# Editing a minibinder against a response regulator receiver domain-containing protein

Target, a response regulator receiver domain-containing protein: MRCLLIDDSPRYLRAARALLEREGVAVVGMAQTGEEALARVAELRPDVTLVDINLSGESGFDLARRLTSGQHHDGRPQVILISSHSADDFEDLIESSPAAGFLDKSNLSAAAIASLVGAD

Starting minibinder: MSKKEKKIELLKELIEVMKEVEKNPNKETMDRFIEIMEKVAEYVGGKRMERIKNAIEYLLKNSHDPETLLYYLMYLGRKIIKEIEKKIKEEQ

Co-folded model of the target and the binder:
């Protein structure tokens, strides 16, 4: 599984990459902005992209729609929304989003990603 | 006016405004849509409506694409409709 990480925190990006790679996920790239993320997805063609809903200058929900626009594959590539804050306020937005799912950053794991994208 | 009658009035207004903004999306129709959604959510109250109001506030602050903003706001508007319809039925 080839994963792209999108978050405006370099510290979080380093920690998440280390966690996921230890658990066997290939982190093929990282980005800190929506514009960079779009370029990285086109270049790297990841299986899954993790998108922080709180990106500087853009909503992660906006980015999720842009990343999946014109790409209605059978769950590939897929977007997972992530946040360090409670998901309660975002339940309806998550449901309406083309994202495969949502993860609290504290629950990030290879198993959690696989569960959301339907990979066993 | 009874609480039920007020809910029915608010529901009708929300549905009418949603049809208007979908048909003619512009600043005026969008502003009216946001206003009626917040008004209905505030009147109905409860944790669900509070979360929807917070989601609207997040979108207005962070969403910069008008088509994407309308997409999510329309979804939230439909959820508000379902909630107020449920409250009306519970009063019968």
């Amino acid at each position: 599984m080839r994963c792209l990480l999108i978050d405006d925190s370099p510290r979080y990006l380093r920690a998440a990459r280390a966690l996921l790679e230890r658990e066997g996920v290939a982190v093929v790239g990282m980005a800190q902005t929506g514009e960079e993320a779009l370029a990285r997805v086109a270049e790297l063609r990841p299986d899954v992209t993790l998108v922080d809903i709180n990106l500087s200058g853009e909503s992660g929900f906006d980015l999720a729609r842009r990343l999946t626009s014109g790409q209605h594959h059978d769950g590939r590539p897929q977007v997972i929304l992530i946040s360090s804050h409670s998901a309660d306020d975002f339940e309806d937005l998550i449901e309406s989003s083309p994202a495969a799912g949502f993860l609290d950053k504290s629950n990030l794991s290879a198993a959690a990603i696989a569960s959301l994208v339907g990979a066993d | 006016m009874s609480k039920k009658e007020k809910k029915i009035e608010l529901l009708k207004e929300l549905i009418e405004v949603m049809k208007e903004v979908e048909k003619n999306p512009n600043k005026e129709t969008m502003d009216r849509f946001i206003e009626i959604m917040e008004k209905v959510a505030e009147y109905v109250g409860g944790k669900r409506m509070e979360r929807i109001k917070n989601a609207i506030e997040y979108l207005l602050k962070n969403s910069h694409d008008p088509e994407t903003l309308l997409y999510y706001l329309m979804y939230l508007g439909r959820k508000i409709i379902k909630e107020i319809e449920k409250k009306i039925k519970e009063e019968q």

All structures and outcomes described here were predicted by computation, and none was measured.

## 1. N54A and S63L

Binder Asn54, in helix 3, hydrogen-bonded to target Asp89, and the binder's loop residue Ser63 to target Asp62. Predicted binding was far weaker after the edits. No reliable pose emerged; removing two hydrogen-bond donors from these carboxylates may have contributed.

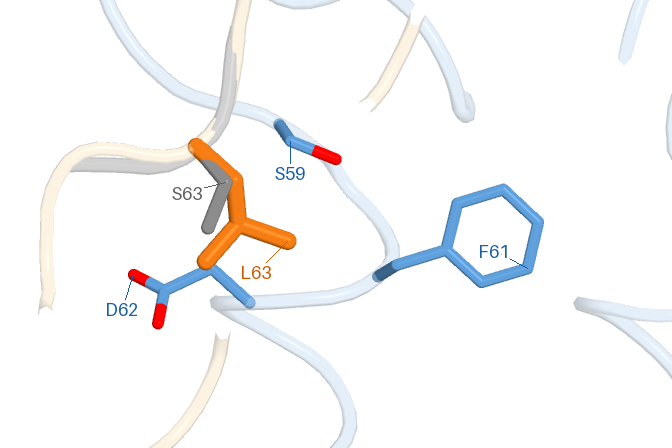
S63L near target Ser59, Phe61 and Asp62, with the old side chain gray, the new one orange and target residues blue. Only one of the repeated predictions is pictured each time, with dashes for its possible hydrogen bonds; the text goes by what most predictions agree on, which may be fewer bonds.

## 2. L76H

In helix 4, binder Leu76 lay against target Asp92 and Leu93. Histidine was predicted to impair binding. It hydrogen-bonded to the Asp92 backbone but left Leu93, suggesting that the nonpolar contact was worth more.

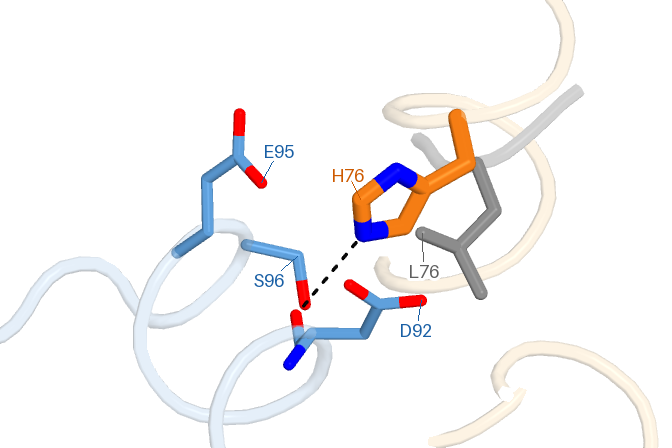
L76H near target Asp92, Glu95 and Ser96, with the old binder overlaid on the new pose.

## 3. A55V

Binder Ala55, in helix 3, touched target Leu93. With valine, predicted affinity was much lower. Although it also reached target Phe90, binder Asn54 lost target Asp89. A side chain branching so near the backbone may have fitted poorly.

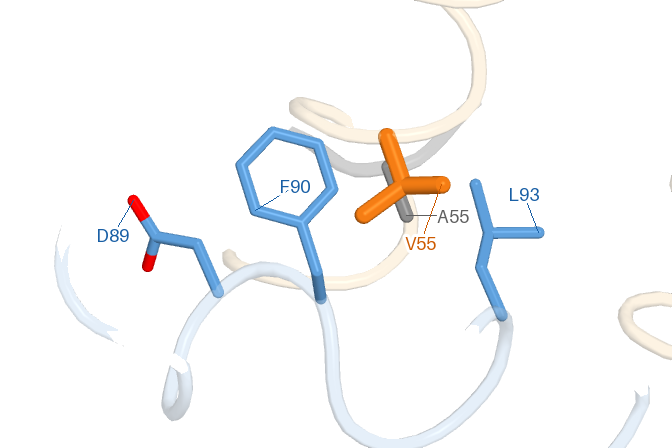
A55V beside target Asp89, Phe90 and Leu93.

## 4. A55Q and H64K

Binder Ala55 touched target Leu93, while loop residue His64 hydrogen-bonded to the backbone of target Gly57 and, through its own backbone, to target Asp62. The pair was predicted to improve binding greatly and became the working design.

Gln55 packed against target Phe90, Asp92 and Leu93, hydrogen-bonding to the Asp92 side chain and the Asp92 and Leu93 backbones. Lys64 kept the Asp62 bond and rested on target Gly57 and Glu58. Either edit may have outweighed binder Asn54's lost contact with target Asp89.

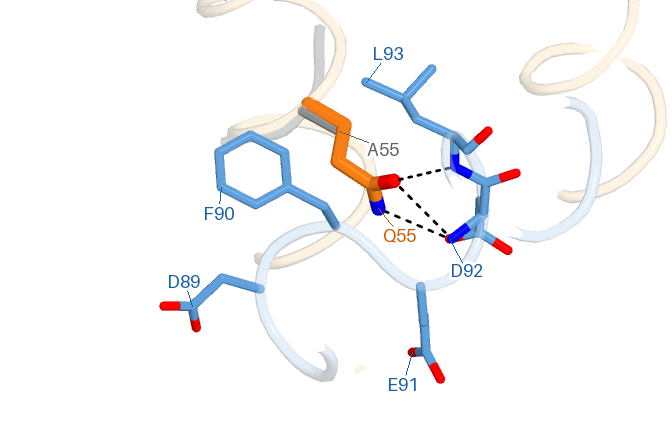
A55Q among target Phe90, Asp92 and Leu93.

## 5. I52W and E67M

Binder Ile52 (helix 3) only grazed target Asp92, as binder Glu67 (helix 4) did target Arg65. The mutant had weaker predicted binding. Trp52 hydrogen-bonded to Asp92, and Met67 found no lasting partner. Binder Arg48 lost its salt bridges to target Glu91 and Asp92, perhaps displaced by the indole.

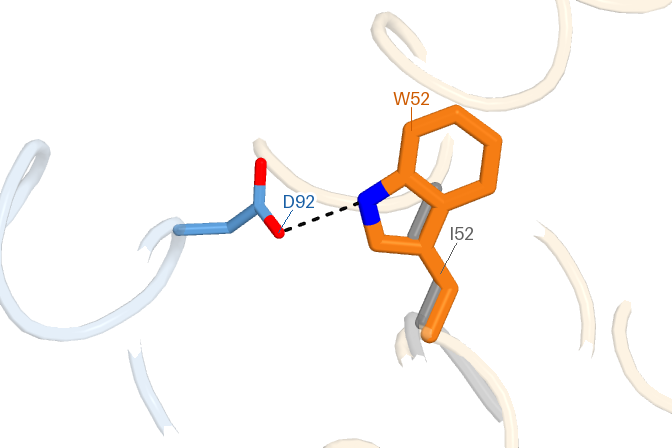
I52W beside target Asp92.

## 6. Y58V and Y75H

Binder Tyr58, in helix 3, packed against target Ser59, Phe61, Phe90 and Leu93 and hydrogen-bonded to Ser59 and the Ile53 backbone. Binder Tyr75, in helix 4, covered target Asp92, Glu95 and Ser96, hydrogen-bonding to Glu95. Predicted affinity was lower. His75 preserved those contacts, but Val58 reached only Phe90, making the lost tyrosine at 58 the likelier cause.

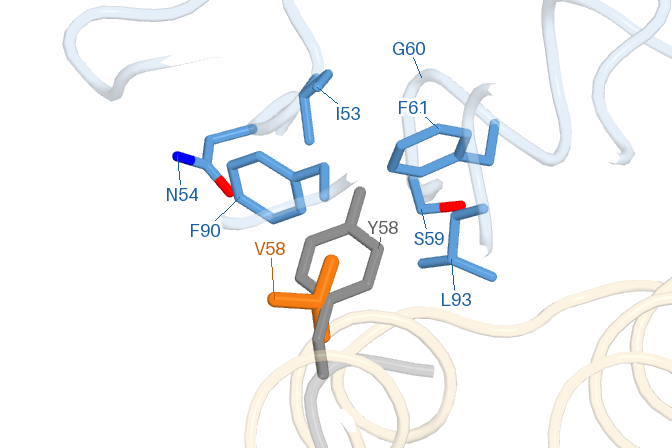
Y58V near target Ile53, Ser59, Phe61, Phe90 and Leu93.

## 7. Y58L and N62H

Binder Tyr58 combined packing with two hydrogen bonds, and the backbone of binder loop residue Asn62 paired with that of target Ser59. These edits were predicted to impair binding. Leu58 retained target Phe61 and Phe90, and His62 touched target Glu58 and Ser59, but all three bonds disappeared. Nonpolar packing alone seemed an incomplete substitute.

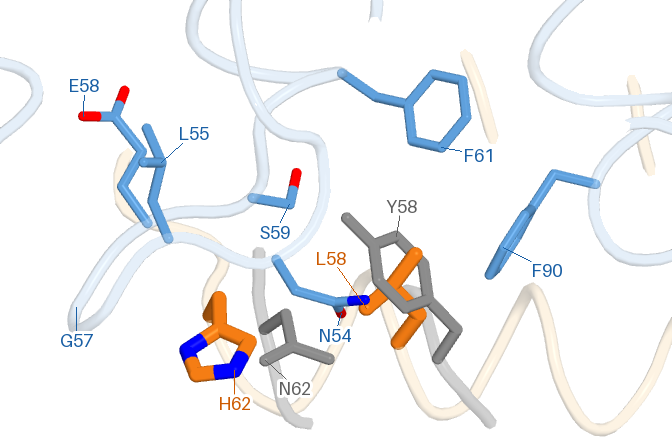
Y58L and N62H near target Glu58, Ser59, Phe61 and Phe90.

## 8. L59R

Binder Leu59, in helix 3, sat against target Leu93. Arginine made predicted binding far weaker. The complex had no dependable pose, plausibly because a charged group is costly to bury against a hydrophobic patch.

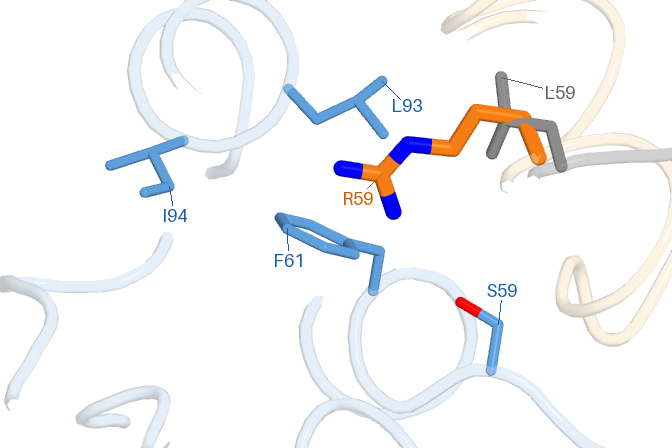
L59R near target Phe61 and Leu93, with the mutant overlaid on the earlier design's pose.

## 9. R48Q and Y71R

Binder Arg48, in helix 3, formed salt bridges with target Glu91 and Asp92. Binder Tyr71, in helix 4, lay on target Arg65 and Ser96, hydrogen-bonding to the latter's backbone. Predicted affinity fell steeply. Gln48 scarcely reached Asp92, and Arg71 brought positive charge close to Arg65, so lost attraction and new repulsion probably combined.

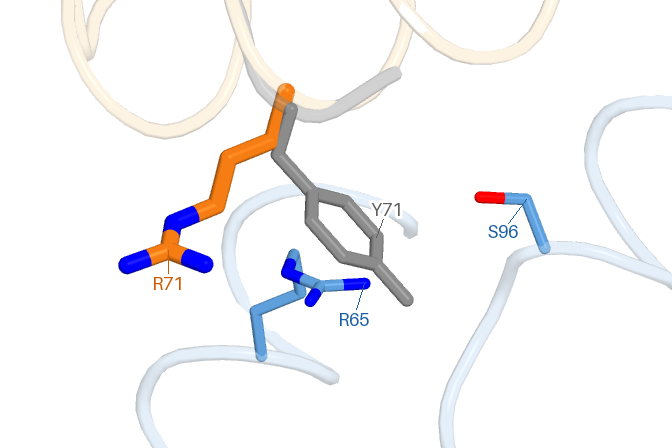
Y71R beside target Arg65 and Ser96.

## 10. Q55N and K79E

Binder Gln55 hydrogen-bonded to target Asp92 and Leu93, and binder Lys79, in helix 4, formed a salt bridge with target Glu95. Binding was predicted to be weaker. The shorter Asn55 bonded to the backbone of target Asp89 instead, while Glu79 approached the like-charged Asp92. Either could explain the decline.

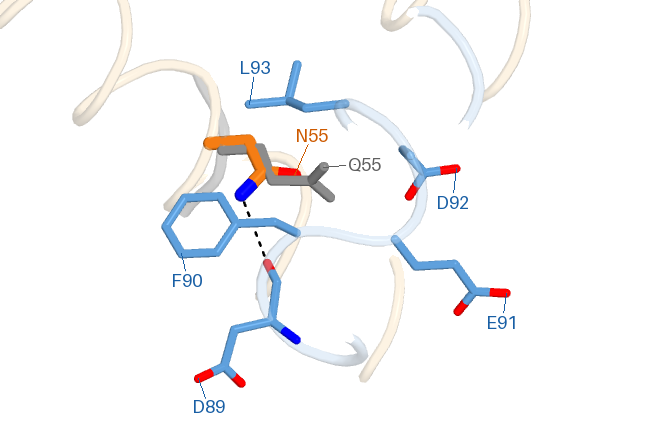
Q55N near target Asp89, Asp92 and Leu93.

## 11. S63I and D65V

In the binder's loop, Ser63 hydrogen-bonded to target Asp62, which Asp65 merely brushed. Lower predicted affinity followed. Ile63 touched target Ser59 and Val65 touched Asp62, but binder residues 63 and 64 lost their bonds to that carboxylate, which nonpolar contacts apparently could not replace.

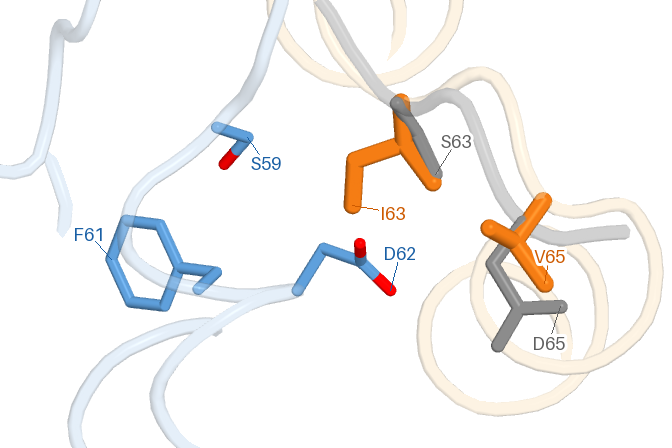
S63I and D65V near target Ser59, Phe61 and Asp62.

## 12. Q55M and K79H

Binder Gln55 both packed and hydrogen-bonded around target Asp92, while binder Lys79 paired with target Glu95. The edits were predicted to impair binding severely. Met55 kept the packing without the hydrogen bonds, and His79 hardly reached Glu95, pointing to lost polar interactions at one or both positions.

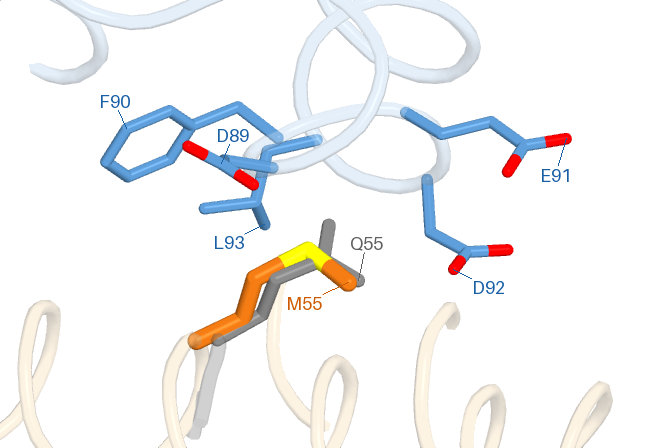
Q55M among target Phe90, Asp92 and Leu93.

## 13. Y75F

Binder Tyr75 lay across target Asp92, Glu95 and Ser96 and hydrogen-bonded to Glu95. Predicted binding was essentially unchanged, and the working design kept tyrosine. Phe75 touched the same three residues, suggesting that the hydroxyl was dispensable.

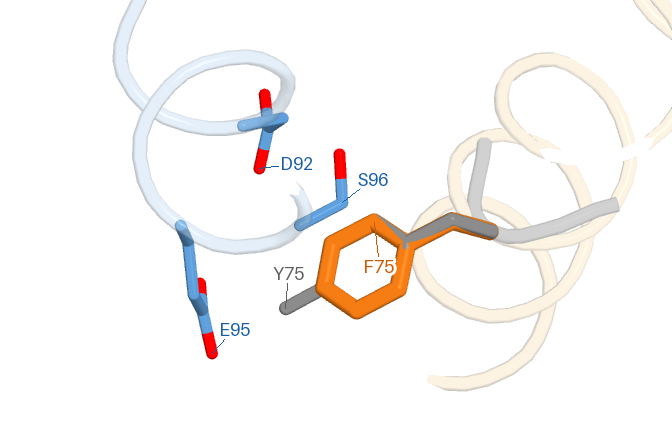
Y75F against target Asp92, Glu95 and Ser96.

## 14. Y71I and Y72F

In helix 4, binder Tyr71 and Tyr72 hydrogen-bonded to the backbones of target Ser96 and Phe61, respectively, with Tyr72 also packing against target Phe61, Leu93 and Ser96. Predicted affinity was lower. Phe72 kept its packing, Ile71 touched only target Arg65, and both bonds vanished. At least one tyrosine probably supplied more than bulk.

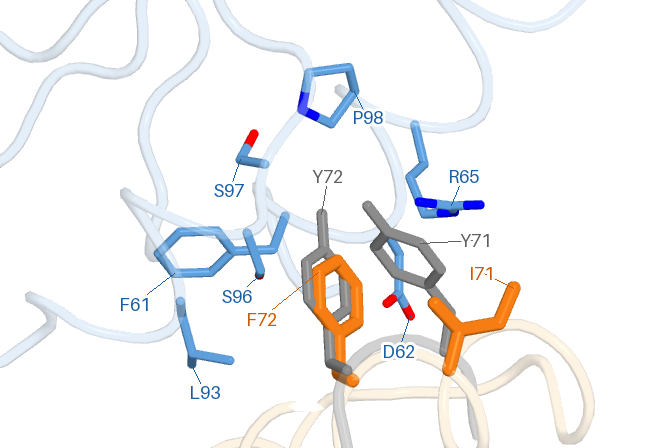
Y71I and Y72F near target Phe61, Arg65, Leu93 and Ser96.

## 15. K64F

Binder Lys64 rested on target Gly57 and Glu58, its backbone bonded to target Asp62. Phenylalanine was predicted to improve binding, and this mutant became the working design.

The ring packed against target Ser59, Phe61 and Asp62. The loop also exchanged hydrogen bonds, with the backbones of binder Ser63 and Asp65 now engaging target Gly57 and Asp62, respectively. Aromatic packing and the reseated loop may both have helped.

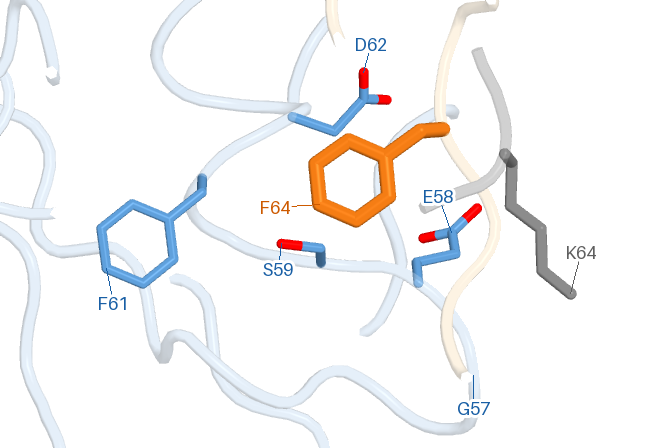
K64F near target Gly57, Glu58, Ser59, Phe61 and Asp62.

## 16. Q55A and F64E

Binder Gln55 hydrogen-bonded to target Asp92 and Leu93, and binder Phe64 covered target Ser59, Phe61 and Asp62. Predicted binding was much weaker. Ala55 touched only Leu93, and Glu64 made only a backbone bond to Asp62. Both sites lost packing, and the acidic surroundings may have disfavored glutamate.

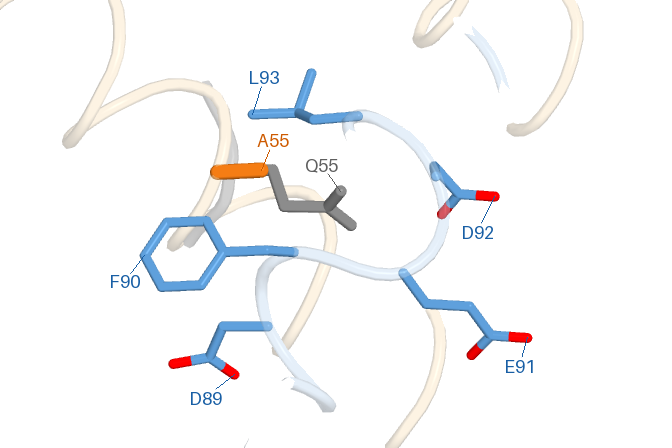
Q55A near target Phe90, Asp92 and Leu93.

## 17. F64W and K79M

Binder Phe64 touched target Ser59, Phe61 and Asp62, while binder Lys79 paired with target Glu95. This mutant had lower predicted affinity. Trp64 left Phe61 for target Glu58, Leu63 and Arg66, and Met79 could form no salt bridge. The larger ring, the missing charge or both may have been responsible.

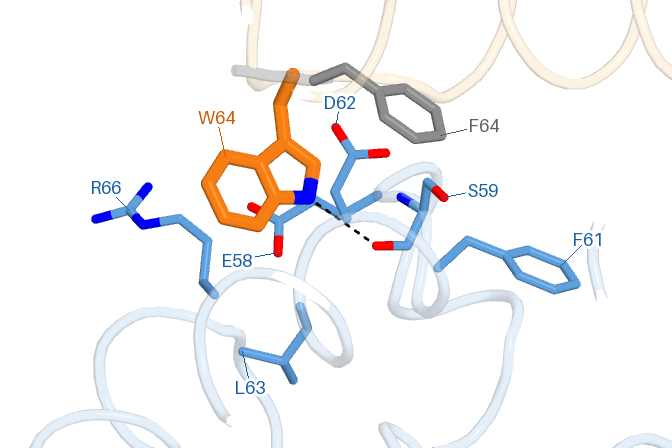
F64W near target Glu58, Phe61, Asp62, Leu63 and Arg66.

## 18. R48S and Y72R

Binder Arg48 bridged target Glu91 and Asp92, and binder Tyr72 nestled among target Phe61, Arg65, Leu93, Ser96 and Ser97. The pair was predicted to impair binding sharply. No credible pose remained, possibly because the salt bridges were removed while a charge entered a partly hydrophobic site beside Arg65.

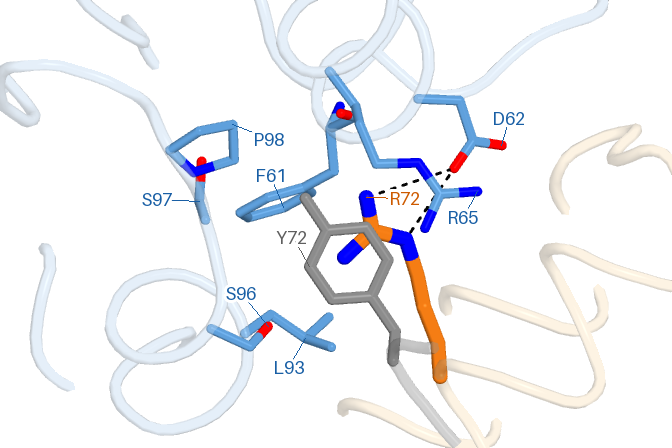
Y72R near target Phe61, Arg65, Leu93 and Ser96.

## The resulting design and the target's preferences

The best design was mutant 15, carrying A55Q and H64F relative to the start, with far stronger predicted binding and a confidently modelled interface.

Final sequence: MSKKEKKIELLKELIEVMKEVEKNPNKETMDRFIEIMEKVAEYVGGKRMERIKNQIEYLLKNSFDPETLLYYLMYLGRKIIKEIEKKIKEEQ

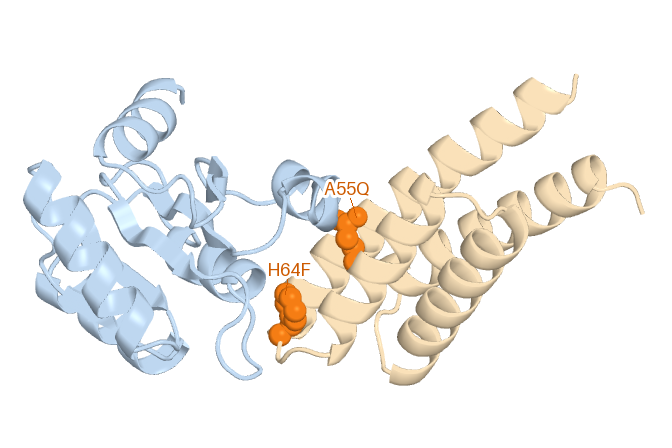
The final complex, with the target pale blue, the binder pale orange and side chains that differ from the start as orange spheres.

The predictions favored covering the target's hydrophobic Phe61, Phe90 and Leu93 while satisfying the polar groups around them. On the binder, that meant leucine at 59 and 76, phenylalanine at 64, and hydrogen-bonding tyrosines at 58, 71 and 72. Position 75 accepted tyrosine or phenylalanine. Glutamine at 55 both packed and hydrogen-bonded, Ser63 kept a small polar residue near target Asp62, and binder Arg48 and Lys79 complemented target Glu91, Asp92 and Glu95. The preferences at 48, 58, 63, 71, 72 and 79, and for Gln55, rested on paired edits and were less certain.

Single edits argued against valine at binder position 55, arginine at 59 and histidine at 76. More tentatively, the predictions disfavored positive charge beside target Arg65, negative charge beside its carboxylates, and trading hydrogen bonds to its backbone for nonpolar contact alone.